# Designing a nanobody against a Rhodococcus 4Fe-4S Wbl-type domain-containing protein

Target: MTARRSAPTVLPCSIDPQSWDIDEGSYRAGRDAQRECFQCPRLAACRAEVAKMIAAGDPPQSTIWAGVAYRHDGTAVATDRELRVYYSRVEGQRAIERGSAA

Starting nanobody, numbered sequentially along the chain: QVQLQESGGGLVQAGGSLRLSCAASRSDSPPVEENWYRQPPGMQRELVATISSNGITYYADSVKGRFTISRDRARNTVYLQMNSLKPEDTGVYYCNALILRPGELLVNDYWGQGTQVTVSS

This is the structural model for those sequences.
């Protein structure tokens, strides 16, 4: 996250970067992060940056960038159903791990 | 399917004003973001102005203070008011809308065909 010369105010993703990490958050937090990206006036610039990353063979991993959630292998989660399935598995695994650690 | 049509371009002397319009055809979903880009002669297309879904705006440094983006939701139209025009503002101006359909998490880009703006000295 960098401030450019025409820099806006502090961006939501810089305040709470954990909400943009899809392996650590919840479905609700992930959707809220996506909505913040779609309300951000810098969305077009962020989308251009992601396009450069993808063209270079280095897609985002395990994160939301420019409103799109990317899995660990860099593939985009294209639908809400896929995102729900993803978070259901992540949240379920955490519950198992917490029960085992207790 | 959304079709965007720009209008309002033309030839204007330096210091003059133009108002561009971008009329959208019917759409099942409102845009999450609407943008104006321009392509100067022999150069790559560049972002000029943005209006987000909640009305927050962004302007390129080269146009800040001279250009104003606005939206009339009732008419499905986005405007770009261009004041104090300079020869450097010459180019083809494109409107762009990002639309997120229900159930989808990837936006679809829609572009107009462009309108020419020429600013003479």
């Amino acid at each position: 996250m960098t401030a450019r010369r025409s820099a806006p105010t502090v961006l939501p993703c810089s305040i709470d970067p954990q909400s943009w990490d899809i392996d650590e958050g919840s479905y609700r937090a992930g959707r809220d992060a996506q909505r913040e990206c779609f309300q951000c006036p810098r969305l077009a610039a962020c989308r251009a940056e992601v396009a450069k990353m993808i063209a270079a063979g280095d897609p985002p991993q395990s994160t939301i960038w420019a409103g799109v959630a990317y899995r660990h292998d860099g593939t985009a989660v294209a639908t809400d159903r896929e995102l729900r399935v993803y978070y259901s598995r992540v949240e379920g695994q955490r519950a198992i791990e917490r029960g085992s650690a207790a | 399917q959304v079709q965007l049509q720009e209008s309002g371009g033309g030839l204007v002397q330096a210091g003059g004003s133009l108002r561009l319009s971008c009329a959208a055809s019917r759409s099942d979903s409102p845009p999450v973001e609407e943008n104006w880009y321009r392509q100067p002669p022999g150069m790559q297309r560049e972002l000029v102005a943005t209006i987000s879904s909640n009305g927050i705006t962004y302007y390129a440094d080269s146009v800040k203070g001279r250009f104003t983006i606005s939206r009339d939701r009732a008419r499905n139209t986005v405007y770009l008011q261009m004041n104090s025009l300079k020869p450097e503002d010459t180019g083809v101006y494109y409107c762009n809308a990002l639309i997120l359909r229900p159930g989808e998490l990837l936006v679809n880009d829609y572009w107009g065909q462009g309108t020419q703006v020429t600013v003479s000295s």

Every structure and effect described here is a prediction, and none draws on binding measurements.

## Contacts around target F38 to R47

The first mutant is N35F, at a CDR1 residue that only grazes target A44. It ranks far worse than the starting design, our baseline, and no reliable pose emerges. A rigid aromatic ring is probably too bulky here.

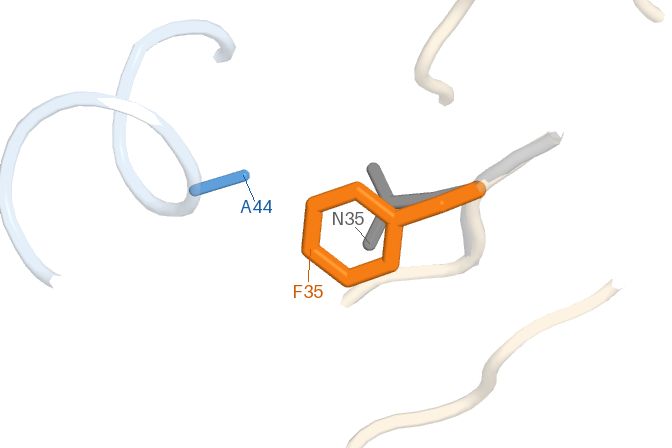
N35F overlaid on the baseline pose near target A44, with the old side chain gray, the new one orange and the target blue. In every panel, a dashed line is a polar contact in that particular model; the text follows the consensus of the predictions, so the two can differ.

Next, N54D changes a CDR2 residue that brushes target Q39, while D109R replaces the CDR3 aspartate salt-bridged to target R47. Computed binding drops sharply, and the model cannot settle on a complex. Putting arginine opposite arginine is the likely problem, although N54D may contribute.

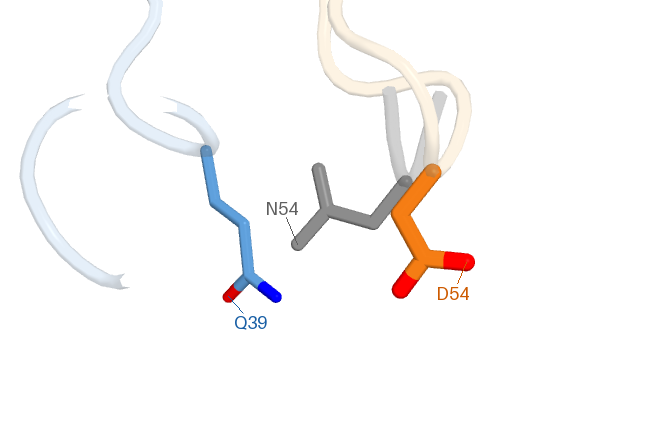
N54D overlaid on the baseline pose beside target Q39.

V107Q makes a CDR3 residue polar where it lies against target F38 and R47. The mutant ranks worse. Q107 keeps F38 and hydrogen-bonds to the target's A66 backbone, but loses R47, and binder E33 loses its bond to the target's A44 backbone. The new hydrogen bond apparently cannot repay the lost contacts.

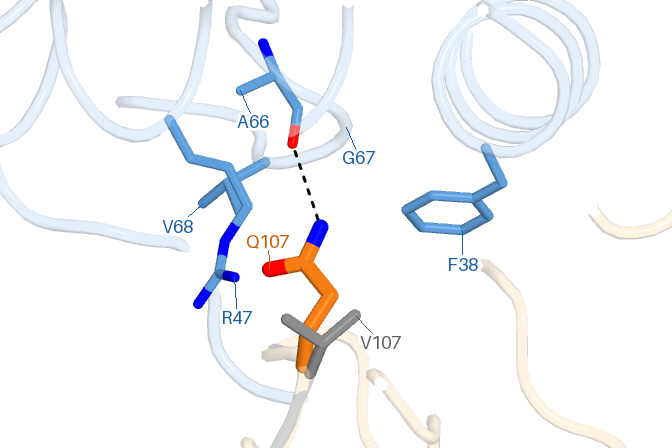
V107Q with target F38, R47 and A66 to V68.

## CDR3 and the target surfaces on either side

L105F and L106R alter neighboring CDR3 leucines. L105 rests on target A78, T79, D80 and L83 and makes a backbone hydrogen bond with A78, while L106 covers target V68 and A78. Computed binding goes down. F105 additionally reaches target R31 and Q34, but R106 makes only glancing contacts. The pose shifts, and the backbone bonds from binder 105 to target A78 and binder G103 to target D80 disappear. The larger side chains may push the loop out of register.

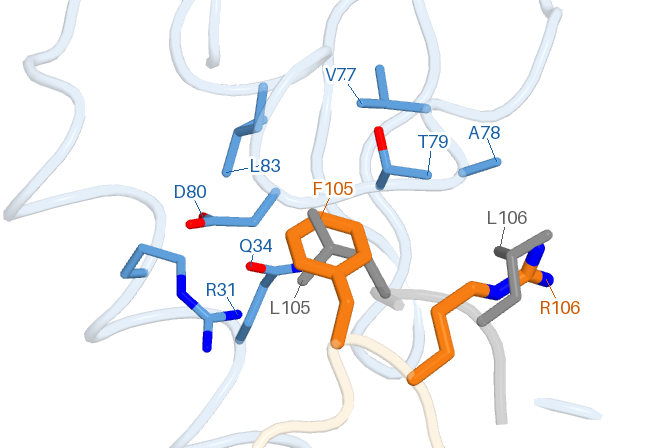
L105F and L106R with target R31, Q34, V77 to D80 and L83.

V107L lengthens the side chain facing target F38 and R47 by one carbon. This mutant ranks better and becomes the baseline. L107 keeps both partners and adds target L43, although binder L105 stops packing against target A78. Leucine probably fills the nonpolar space beside the ring and the arginine's stalk more fully.

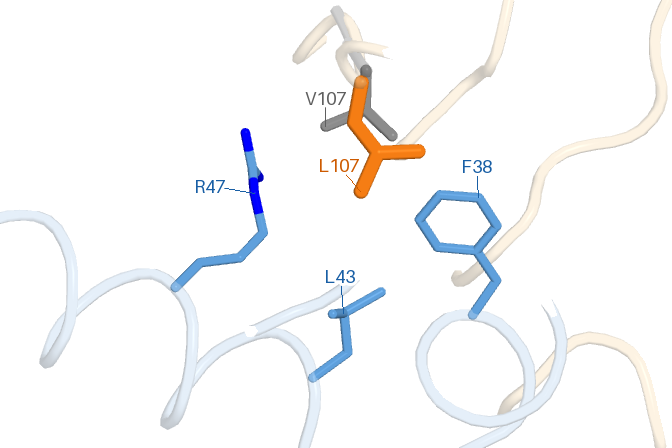
V107L among target F38, L43 and R47.

E33F replaces a CDR1 residue that touches target L43 and hydrogen-bonds to the A44 backbone. With it comes L105D, at the leucine against target T79, D80 and L83. The pair ranks far worse, with no dependable pose. F33 cannot make that side-chain bond, and D105 would put negative charge near target D80; either could be responsible.

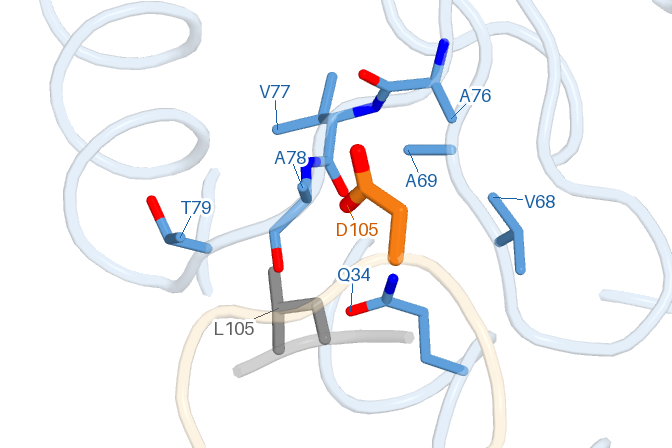
L105D overlaid on the baseline pose, with target Q34, V68 and A76 to T79.

E33A trims the same contact with target L43 and A44, and L106P changes the leucine over target V68 and A78. Computed binding falls steeply. A33 has no lasting contact, P106 retains only A78, and binder T50 and Y58 come away from target P41 and R42. Fresh contacts elsewhere, including binder N54 with target Q39, do not compensate. Proline may also distort the loop.

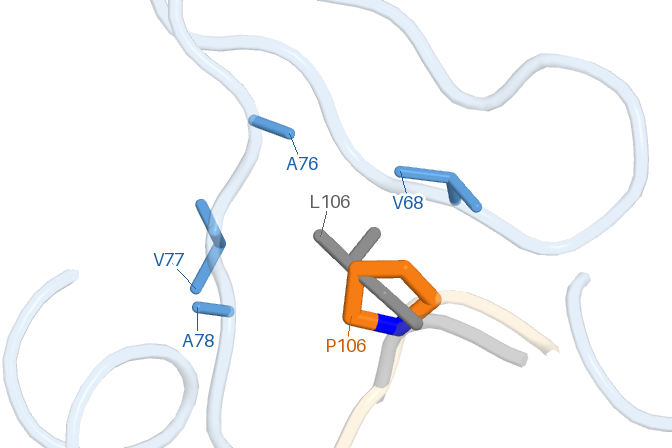
L106P with target V68 and A76 to A78.

L105H and L107Q put polar groups in place of the leucines facing target T79, D80 and L83, and target F38, L43 and R47, respectively. The result ranks far worse and yields no trustworthy complex. The earlier Q107 mutant still had a pose and differs only at 105, suggesting that histidine there adds to the damage.

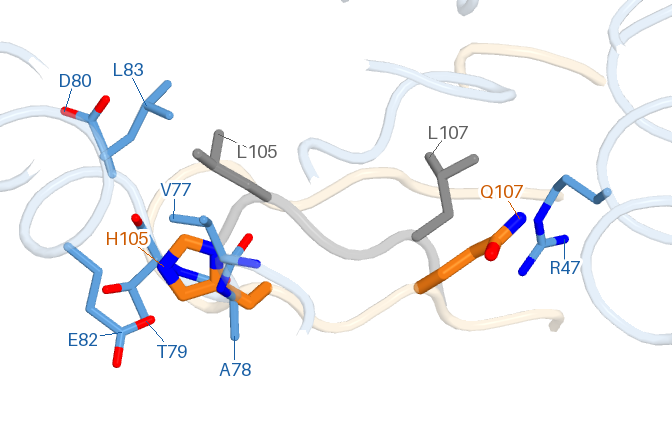
L105H and L107Q overlaid on the baseline pose, with target R47, V77 to D80 and L83.

## Target F38 and the P41–R42 loop

V32S changes a CDR1 valine lying on target F38, and L107V shortens the leucine on target F38, L43 and R47. Computed binding goes down a long way, and the pose becomes uncertain. This is simply the starting design with S32, so losing the valine's nonpolar contact with F38 probably matters.

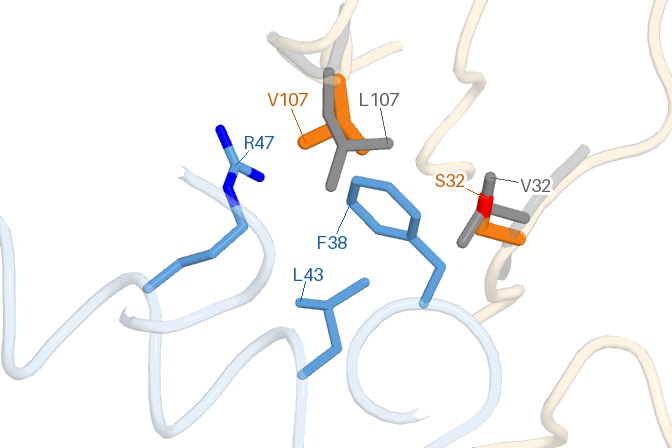
V32S and L107V with target F38, L43 and R47.

In CDR2, S52V removes a hydrogen bond to the target's Q39 backbone, and Y58W enlarges the ring lying on target R42. Computed binding goes up, and both mutations join the baseline. V52 packs against target Q39 and P41, while W58 stays on R42. Binder L105 regains its packing on target A78, though binder E33 loses its hydrogen bond and binder L98 leaves target L43. Valine plausibly suits the proline ring and tryptophan offers arginine a broader face, but their shares cannot be separated.

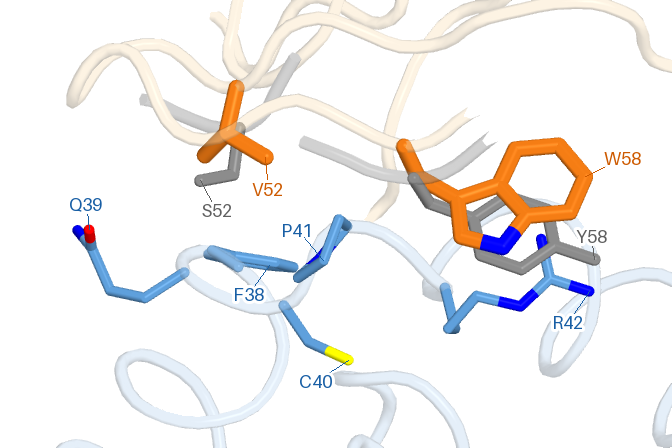
S52V and Y58W along target F38 to R42.

N54I removes what is now a hydrogen bond to target Q39. Alongside it, L105I reshapes the leucine touching target R31, A78, T79, D80 and L83. This mutant ranks far worse, with no convincing binding mode. The lost bond could matter, as could isoleucine's branching close to the backbone.

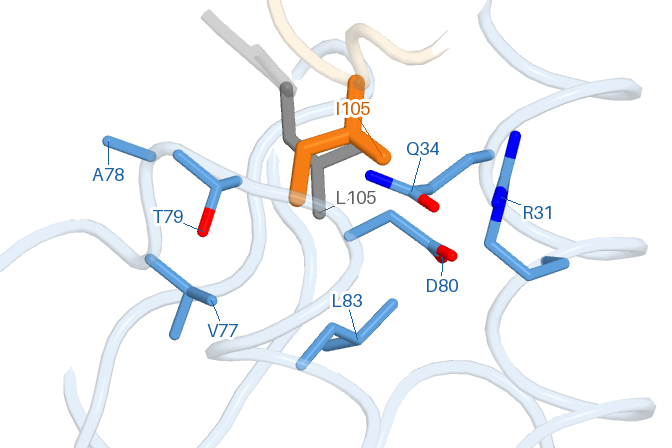
L105I with target R31, Q34, V77 to D80 and L83.

W58I, on its own, replaces the ring on target R42 with an aliphatic side chain. Computed binding drops heavily. I58 touches target P41 instead, binder T50 and V52 lose P41, and binder E33 loses target L43. Hydrophobicity alone seems insufficient: a flat ring against the arginine may steady this whole side of the interface.

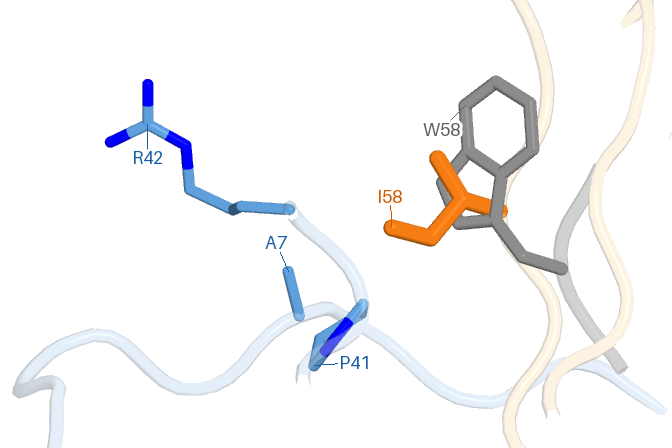
W58I with target A7, P41 and R42.

## CDR3 and the patch at target A44 and R47

L100Y enlarges a CDR3 residue next to target F38, paired with L105I at the leucine spanning target R31, A78 to D80 and L83. The combination ranks far worse. The pose moves: Y100 extends to target T79 and D80, while I105 is left skimming target F38 and V68. Both backbone bonds, to target A78 and D80, vanish. Tyrosine may be taking space that residue 105 needs.

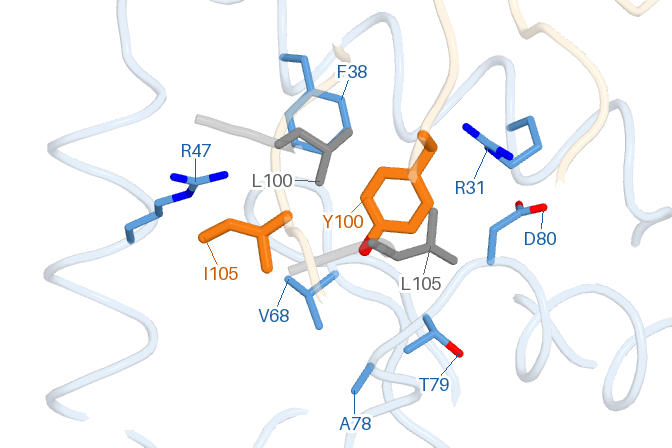
L100Y and L105I with target R31, F38, V68 and A78 to D80.

N35Q lengthens the CDR1 residue that just reaches target A44, and L98Q changes a CDR3 leucine lying on target R47. Together they rank better and form the new baseline. Q35 now packs against A44, Q98 hardly meets R47, and the backbone of binder L105 gains a hydrogen bond to target Q34. Flexible glutamine may close a gap at 35 that phenylalanine could not fit, but neither mutation is tested alone.

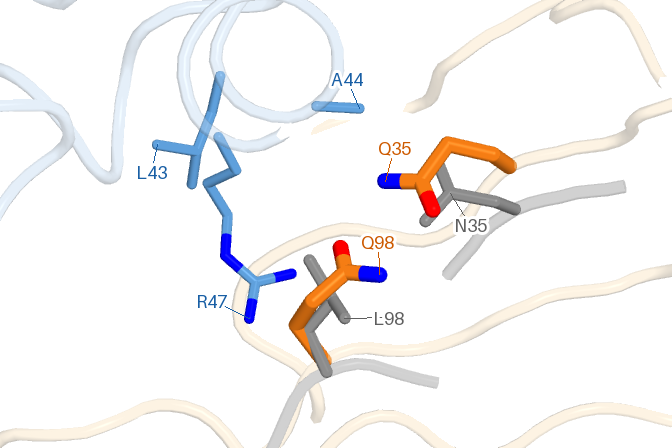
N35Q and L98Q near target L43, A44 and R47.

G103Q adds a side chain to the CDR3 glycine whose backbone bonds with target D80, while L107F puts a ring at the contact with target F38 and R47. Computed binding is much lower, and no pose can be relied on. The turn may need glycine's flexibility, or phenylalanine may overfill the site at 107.

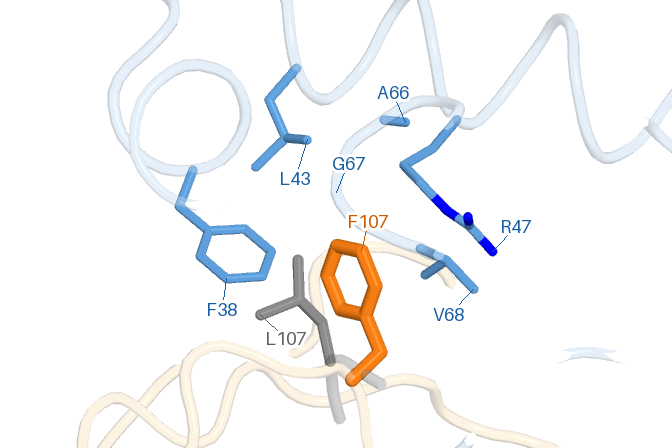
L107F with target F38, L43, R47 and A66 to V68.

## Contacts from all three CDRs

E33A shortens the residue on target L43, and W58Y restores tyrosine against target R42. The mutant ranks worse. A33 again makes no steady contact, whereas Y58 touches target P41 and R42, and binder N54 hydrogen-bonds to target Q39. The lost L43 contact, the smaller ring or both could explain the decline.

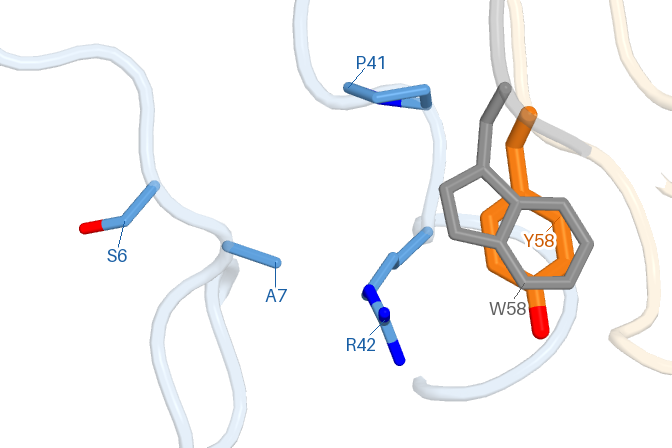
W58Y with target S6, A7, P41 and R42.

Y59M changes a CDR2 residue with no regular target contact, and L107A cuts back the leucine on target F38 and R47. Computed binding goes down sharply. Neither new residue holds the target. Binder E33 and Q98 engage target R47, but binder T50, V52 and W58 lose target P41 and R42. An empty space at 107 is the likelier cause, though M59 could disturb CDR2.

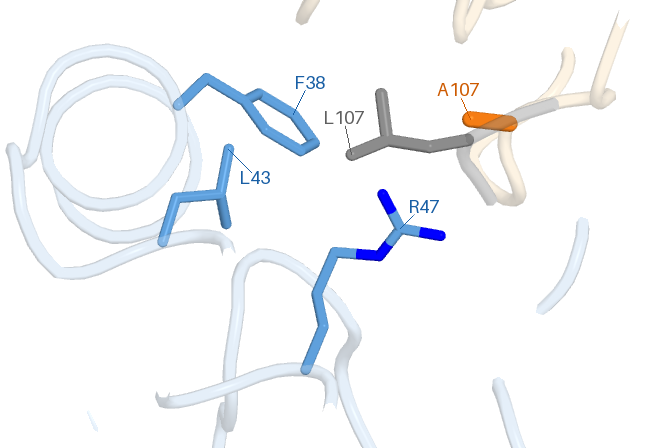
L107A with target F38, L43 and R47.

L105V shortens the leucine spanning target R31, A78 to D80 and L83, and L106R introduces charge over target V68 and A78. This ranks far worse, and the model finds no firm placement. Valine probably covers too little surface, and arginine seems poorly matched to a nonpolar patch.

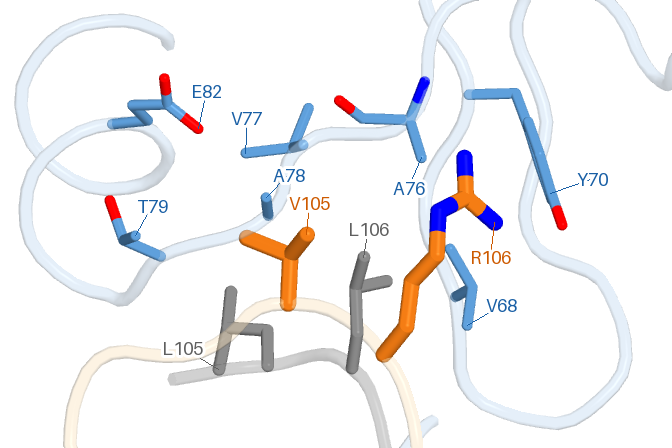
L105V and L106R overlaid on the baseline pose, with target V68, Y70 and A76 to T79.

## What this target wants from a binder

The best design carries N35Q, S52V, Y58W, L98Q and V107L. It ranks far better than the start, and its interface is predicted with confidence.

Final sequence: QVQLQESGGGLVQAGGSLRLSCAASRSDSPPVEEQWYRQPPGMQRELVATIVSNGITWYADSVKGRFTISRDRARNTVYLQMNSLKPEDTGVYYCNAQILRPGELLLNDYWGQGTQVTVSS

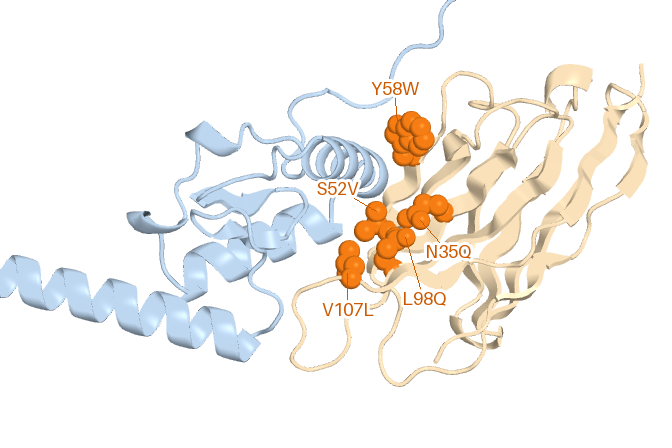
The final complex, with the target pale blue, the binder pale orange and side chains that differ from the start as orange spheres.

The predictions favor medium-sized nonpolar side chains around target F38: valine at binder 32 and leucine at 107, which outranks both valine and glutamine. At the target's P41–R42 loop, they favor an aromatic residue at binder 58, with T50, V52 and I56 around the proline. The best design also sets binder E33 on target L43, Q35 on target A44 and D109 in a salt bridge with target R47.

In CDR3, the predictions favor keeping G103 and L105, which make backbone bonds to target D80 and A78, and L106 over target V68. Every replacement at these three positions ranks worse, though each comes with a second mutation.

The clearest things to avoid, by these predictions, are phenylalanine at binder 35, serine at 32, isoleucine at 58 and glutamine at 107. Paired mutations also argue, less firmly, against positive charge facing target R47 and against shrinking binder 33 or 107 to alanine.